Biochemist: A tryptophan in a target loop stands out at this site, with a nanobody's framework, CDR2 and CDR3 all touching it. The target is a secreted protein from Actinomycetes, possibly just one domain of it.

The target sequence is MSERTTLMCYNDNHGYGWRHVDLFVHDAEGRELNWVHWQAPADGPDVADEVTARVEPRLKRTSEWRHAVSAGGVDYWEADAAWEDE

The starting nanobody is QVKLEESGGGLVQAGRSLRLSCAASEHSFRIAAMGWFRQAPGKERESVAVIYLRSGSTSYADSVKGRFTISRDNAKKTLYLQMNSLKPEDTAVYYCAALYKPPDGKVSWGQGTQVTVSS

This is the structural model for those sequences.
Amino acid sequence: MSERTTLMCYNDNHGYGWRHVDLFVHDAEGRELNWVHWQAPADGPDVADEVTARVEPRLKRTSEWRHAVSAGGVDYWEADAAWEDE
Amino acid sequence: QVKLEESGGGLVQAGRSLRLSCAASEHSFRIAAMGWFRQAPGKERESVAVIYLRSGSTSYADSVKGRFTISRDNAKKTLYLQMNSLKPEDTAVYYCAALYKPPDGKVSWGQGTQVTVSS
Repeated sequence: MSERTTLMCYNDNHGYGWRHVDLFVHDAEGRELNWVHWQAPADGPDVADEVTARVEPRLKRTSEWRHAVSAGGVDYWEADAAWEDE
Repeated sequence: QVKLEESGGGLVQAGRSLRLSCAASEHSFRIAAMGWFRQAPGKERESVAVIYLRSGSTSYADSVKGRFTISRDNAKKTLYLQMNSLKPEDTAVYYCAALYKPPDGKVSWGQGTQVTVSS
């Protein structure tokens, strides 16, 4: 159980119209094992939760959103996630 | 950063078509999206079309929806913009752009290619 699943979402600080939610899977060494994404209709973590619940209803966010600013000046948030157990 | 080189611009009559190409210097797994932007004289640069590289999803400005199509040839590392039913208001310098995922979050820009649509 060394894989880590995370969600990432963004503000469109520069007005480019680029809005999406990323799902990453990394191994214990931090190597990227998988990366998928889907479009979001607006900025920020609340919308990211809404769209994620619609697109991937079995995926649960398991941590608070952690805010950062990219080198390119974009506000983004990262959170842990896990697939809902059945 | 990836280097981007646009081509295919020129002078074209209204109602006609033009296809822009954007060659990428190398393949980068850190690029989340690629897009086309345009800037007319005296106006701010605006988004025209975007393609998200992991899903293939696309989005367009309302002014070009139904007329322009963005696509990518992954093998050739080339981004395209097919521009049909061109109008004089489409006249602008067209730029190819690539958005890097965090922590980079930066945008690489091409040098631009001029498109002029005459009546």

Structural biologist: That is target Trp18, counting sequentially along each chain rather than by an antibody scheme. Beside its loop lie strands carrying Tyr10, His20, Trp35, His37 and Tyr76. Every structure and binding effect here is computed, not measured. Each mutant is compared with its parent, the best binder so far.

Biochemist: Does Y52W/S55K in CDR2 leave binding better or worse?

Structural biologist: Worse, by prediction. In the parent, Tyr52 hydrogen-bonds to the target's Arg19 backbone and lies against His20, His37 and Gln39, while Ser55's backbone bonds to His37. The mutant has no reliable pose, so crowding by tryptophan is only a guess.

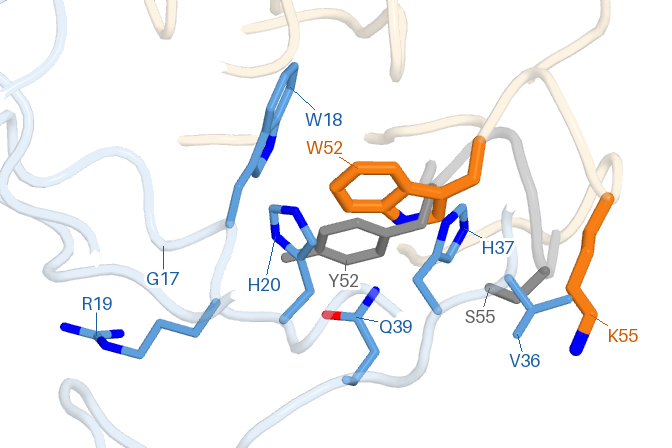
Y52W/S55K near target Arg19, His20, His37 and Gln39, with old side chains gray, new ones orange and target residues blue. Each close-up shows one of several predicted models, with close polar atoms joined by dashes; the text follows the consensus of the predictions, so the two can differ.

Biochemist: Is G105L/V107T in CDR3 harmful or helpful?

Structural biologist: Helpful, the prediction says. Gly105 hardly reaches the target, whereas leucine rests on its Tyr10, Ser70 and Tyr76. Thr107 keeps valine's contact with target Tyr16 and adds a hydrogen bond to Trp18. These gains seem to outweigh lost backbone bonds to target Ala71. This becomes the parent.

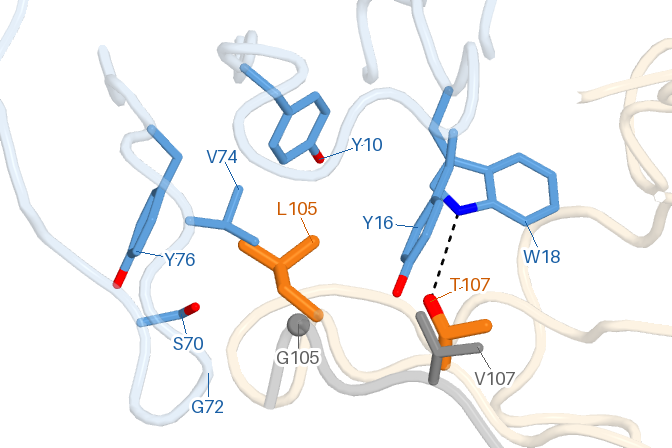
G105L/V107T with target Tyr10, Tyr16, Trp18, Ser70 and Tyr76.

Biochemist: What is the expected effect of R54F/S55D in CDR2?

Structural biologist: It is expected to diminish binding greatly. The parent's Arg54 lies along target Trp35 to His37 and hydrogen-bonds to the Trp35 backbone, which a phenylalanine side chain cannot do. Aspartate also adds negative charge near an acidic target. With no dependable pose, either could matter.

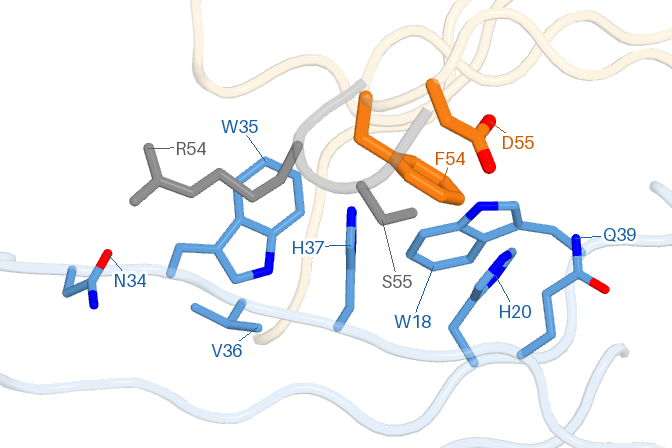
R54F/S55D beside target Trp35, Val36 and His37.

Biochemist: Is binding gained or reduced with L53I/L105N?

Structural biologist: Sharply reduced in the model. Leu53 in CDR2 only grazes target His37, but Leu105 covers the Tyr10 and Tyr76 patch. Polar asparagine probably suits those rings poorly, though no convincing complex emerges to show it.

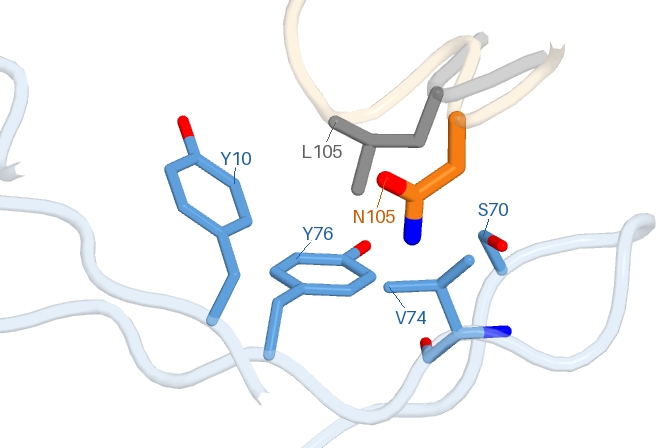
L105N, laid onto the parent's pose, near target Tyr10, Ser70, Val74 and Tyr76.

Biochemist: How would you classify binding with Y52W/A97Y?

Structural biologist: Strongly decreased, as predicted, with no settled pose. Tryptophan again replaces Tyr52 and its hydrogen-bonding hydroxyl. Ala97 in CDR3 just brushes target Trp18, and there may be no room for a tyrosine there.

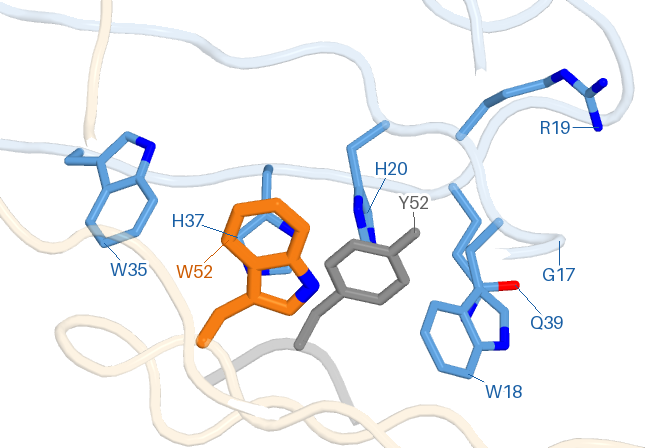
Y52W among target Arg19, His20, His37 and Gln39.

Biochemist: Is G35Q/P102I better or worse than the parent?

Structural biologist: Much worse, computationally. Gly35 in CDR1 scarcely meets target Trp18, and Pro102 in CDR3 sits on target Met8, Tyr10 and Phe24. Glutamine may bury a polar group, or losing proline may loosen the loop. The pose is too uncertain to tell.

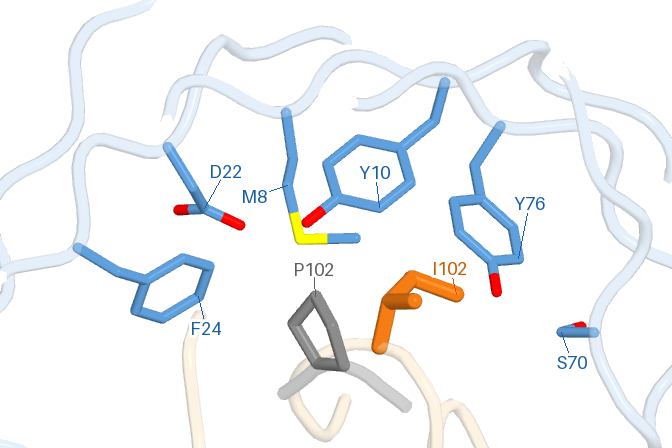
P102I facing target Met8, Tyr10 and Phe24.

Biochemist: Does Y52V/K101I harm or help?

Structural biologist: It is predicted to do considerable harm, and the placement is uncertain. Valine lacks Tyr52's reach and hydroxyl. Lys101 in CDR3 lies across target Phe24 and Trp35 and forms a salt bridge with Glu32, which uncharged isoleucine cannot replace.

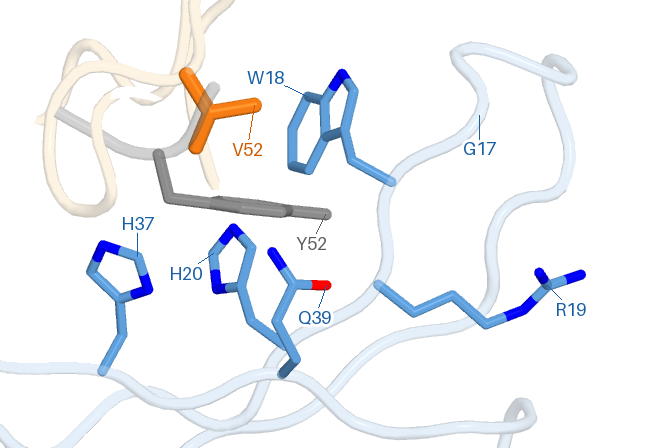
Y52V near target Arg19, His20, His37 and Gln39.

Biochemist: What should I expect from V50M/T107W?

Structural biologist: Greatly diminished binding is expected. Val50 in CDR2 touches target Trp18, while Thr107 bonds to it and leans on Tyr16. Larger side chains might crowd that loop from both sides, but there is no trustworthy pose to check.

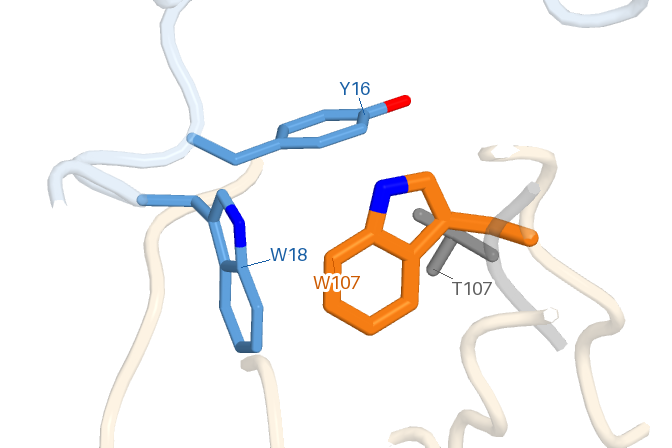
T107W beside target Tyr16 and Trp18.

Biochemist: Do we gain or lose binding with L99W/K101M in CDR3?

Structural biologist: We lose heavily in the prediction, which finds no clear pose. Leu99 already contacts target Trp18, so tryptophan may be too bulky. Methionine mimics lysine's long chain but lacks the charge to pair with target Glu32.

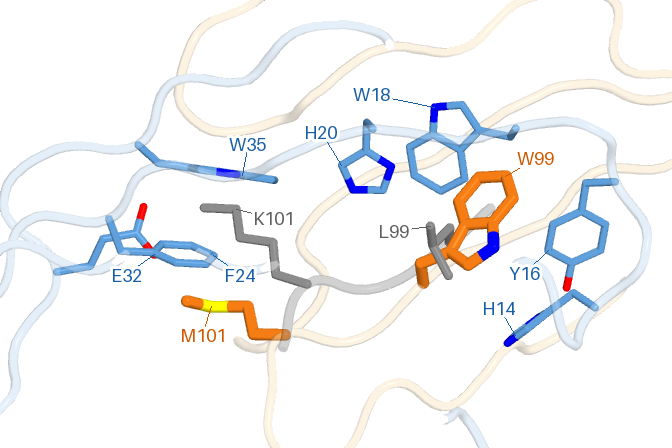
L99W/K101M with target Trp18, Phe24, Glu32 and Trp35.

Biochemist: Is binding increased, decreased or unchanged with A33L/S59Y?

Structural biologist: Markedly decreased, by calculation. Ala33 in CDR1 touches target Trp18, and Ser59 in CDR2 is at the fringe of target Gln39. Both gain bulk, but without a credible pose the contacts don't explain the result.

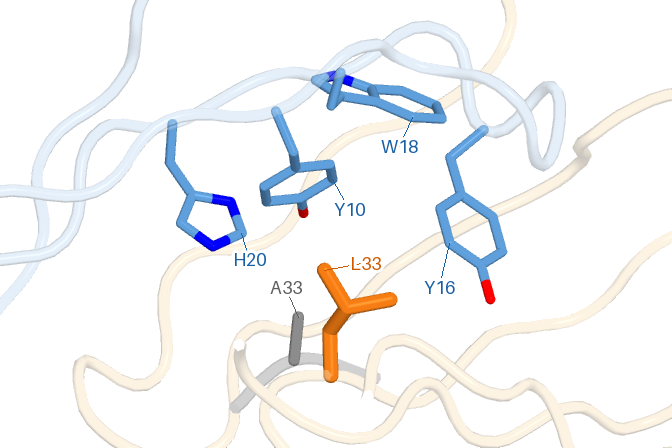
A33L near target Trp18 and His20.

Biochemist: Does Y52R/L105G/T107V bind better or worse?

Structural biologist: Far worse, as modelled, with no reliable pose. The two reversions give up leucine's packing on the target's tyrosines and threonine's bond to Trp18. What remains is the starting binder with Arg52, and since the start does dock, arginine seems a poor substitute for Tyr52.

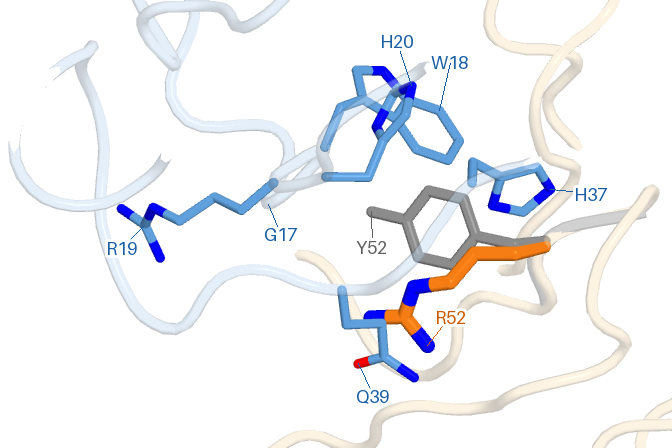
Y52R, laid onto the parent's pose, near target Arg19, His20, His37 and Gln39.

Biochemist: Is A33M/K101R/L105F harmful or helpful?

Structural biologist: Very helpful, by prediction. Met33 keeps target Trp18 and reaches on to His20. Arg101 preserves the Glu32 salt bridge and the packing on Phe24 and Trp35. Phe105 meets target Tyr10, Val74 and Tyr76, plausibly a good home for an aromatic ring. Ser55's backbone bond to His37 goes. No single substitution can take the credit, and all three pass into the new parent.

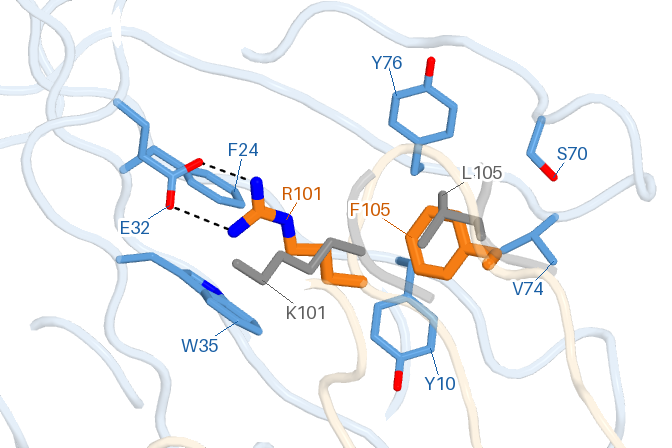
K101R/L105F with target Tyr10, Phe24, Glu32, Trp35, Val74 and Tyr76.

Biochemist: What effect is expected of S55R/D104T?

Structural biologist: It is expected to weaken binding substantially. Ser55 now hardly touches the target, whereas arginine bonds to its His37 backbone, lies on Trp38 and pairs with Glu56. In CDR3, Thr104 loses aspartate's marginal contact with target Ser70, and Pro103 leaves target Tyr76. A disturbed CDR3 may be responsible, but the contacts don't readily account for so large a drop.

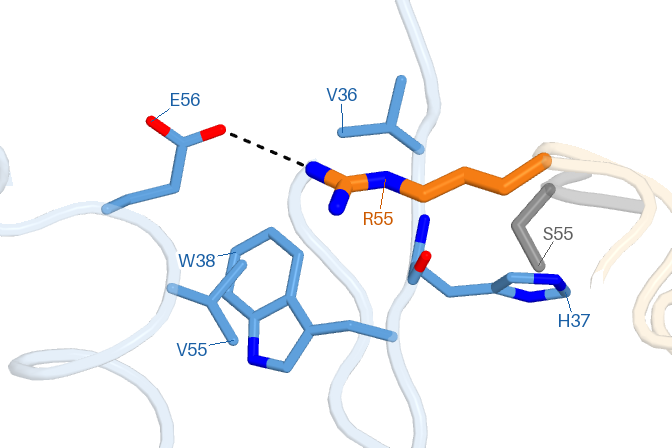
S55R with target His37, Trp38 and Glu56.

Biochemist: Is binding gained or reduced with P102V/F105Q?

Structural biologist: Reduced, in the model. In this parent Pro102 rests on target Met8, His20 and Asp22, and Phe105 on Tyr10, Val74 and Tyr76. Neither replacement holds a lasting contact, suggesting that CDR3 loses its grip on these strands.

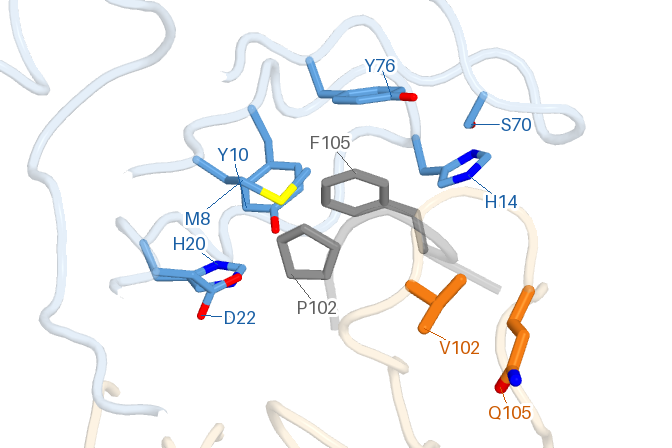
P102V/F105Q near target Met8, Tyr10, His20, Asp22 and Tyr76.

Biochemist: How do you classify Y52F/D104Q/F105L?

Structural biologist: Predicted binding is greatly decreased. Without the hydroxyl, Phe52 loses the hydrogen bonds to target Arg19 and Gln39 and retains only His37. Gln104 gains backbone bonds to target Ser70 and Gly72, and Leu105 still covers the tyrosine patch, but apparently neither compensates. Arg101 also slips off target Phe24.

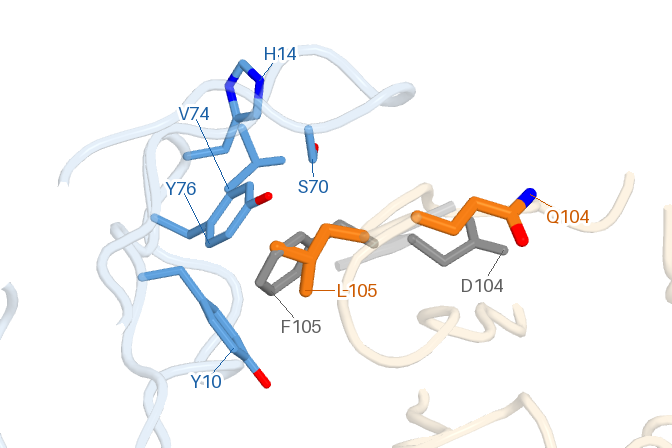
D104Q/F105L with target Tyr10, Ser70, Val74 and Tyr76.

Biochemist: Does Y52F/P102I/F105L leave binding better or worse?

Structural biologist: Much worse, by prediction. Here Phe52 stays packed against target His20, His37 and Gln39, though without tyrosine's hydrogen bonds. Ile102 keeps target Met8 but trades His20 and Asp22 for Tyr10 and Tyr76, where Leu105 also sits. Plenty of packing survives, so the missing hydroxyl or the smaller residue at 105 may matter, as in the previous mutant.

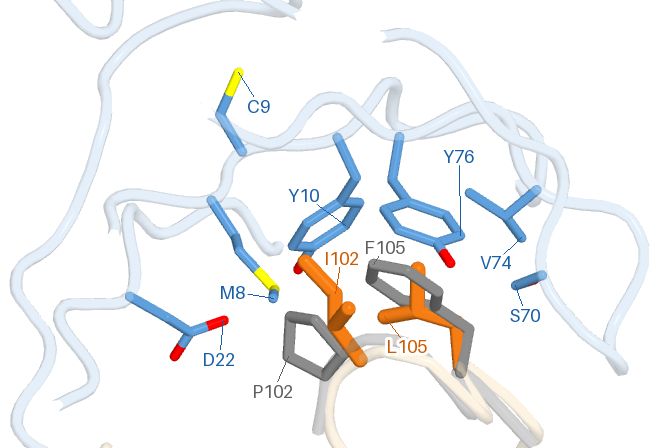
P102I/F105L with target Met8, Tyr10, Asp22, Val74 and Tyr76.

Biochemist: Would V50L/P102S/F105Y hurt or help?

Structural biologist: It is predicted to hurt badly, leaving no well-defined pose. Leucine adds bulk against target Trp18, serine removes the proline ring from Met8, and tyrosine brings a hydroxyl to the patch around Val74. Any of these could contribute.

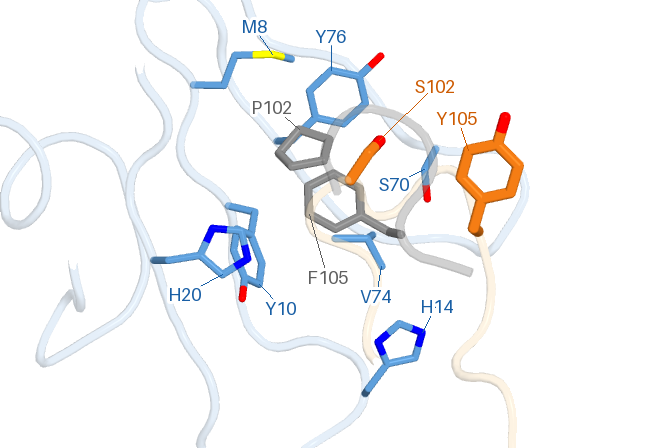
P102S/F105Y, laid onto the parent's pose, near target Met8, Tyr10, His20, Val74 and Tyr76.

Biochemist: What is the expected effect of F105G/K106W/T107V?

Structural biologist: A large loss of binding is expected. Gly105 leaves no side chain for the target's tyrosines, and Val107 still touches target Tyr16 but cannot make the hydrogen bond threonine now forms with it. Trp106 reaches target Ala71, where lysine has no stable contact, but that seems a poor exchange.

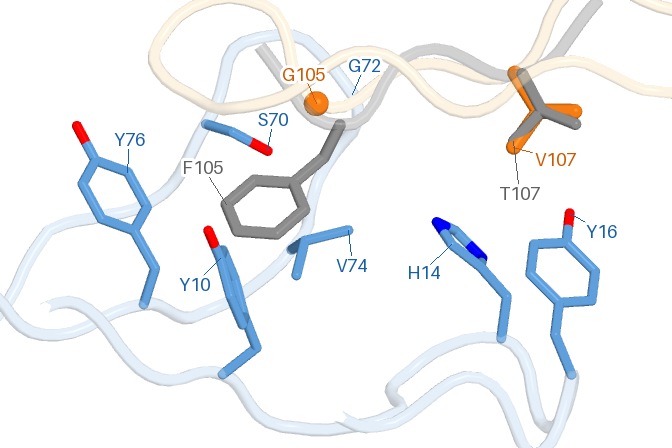
F105G/T107V with target Tyr10, Tyr16, Val74 and Tyr76.

Biochemist: Is binding gained or reduced with F29Y/G35F in CDR1?

Structural biologist: Gained, according to the prediction. Tyr29, like phenylalanine, only skims target Trp35. The binder's Phe35 fills the space glycine leaves and lies against target Tyr16 and Trp18, making it the likelier cause, although it is never tried alone. Around it, binder Phe37 leaves Trp18 while Ser47 and Ser59 settle against it. Ser47 moves its hydrogen bond to the Tyr16 backbone, and Tyr52 loses its bond to Arg19. Both substitutions are kept.

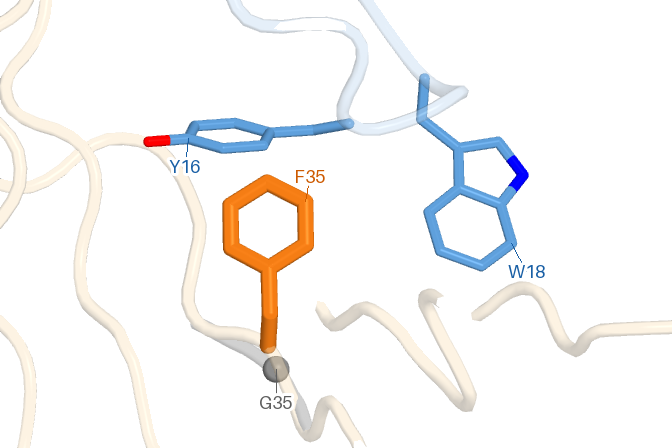
G35F against target Tyr16 and Trp18.

Biochemist: Which design is best overall?

Structural biologist: That last mutant, which carries F29Y/A33M/G35F/K101R/G105F/V107T relative to the start. It is predicted to bind far better, with a confidently modelled interface.

Its sequence is QVKLEESGGGLVQAGRSLRLSCAASEHSYRIAMMFWFRQAPGKERESVAVIYLRSGSTSYADSVKGRFTISRDNAKKTLYLQMNSLKPEDTAVYYCAALYRPPDFKTSWGQGTQVTVSS

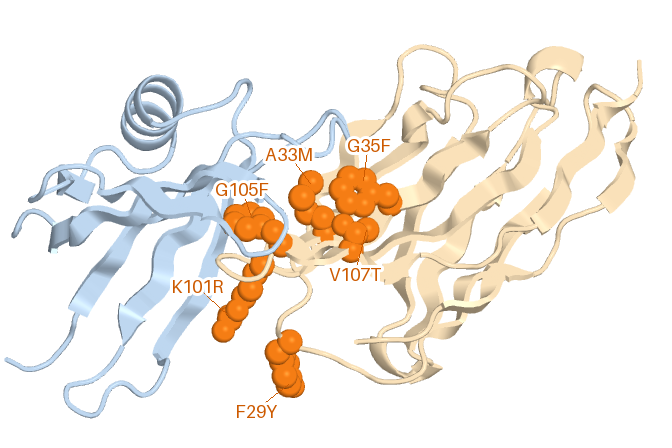
The final complex, with the target pale blue, the binder pale orange and side chains that differ from the start as orange spheres.

Biochemist: So what does this target want from a binder?

Structural biologist: The predictions favor enclosing its Tyr16 and Trp18 with nonpolar side chains: the binder's Met33, Phe35, Val50, and framework Phe37 and Trp109, with Thr107 supplying a hydrogen bond. In CDR2 they favor Tyr52, whose ring meets the target's histidines and whose hydroxyl can bond to Gln39, and Arg54 along Trp35 and His37. In CDR3 they favor a long, positive side chain at 101 for target Glu32, proline at 102 over Met8, and a large hydrophobe at 105, phenylalanine in the best design, for Tyr10, Val74 and Tyr76.

They disfavor replacing Tyr52 or Pro102, removing the charge at 101, and putting glycine or a polar side chain at 105. Extra bulk where the binder already touches Trp18 is a gamble: it accompanies a gain with Met33 but losses with Leu33 and at 50, 99 and 107. Since every mutant combines substitutions, these preferences remain inferences.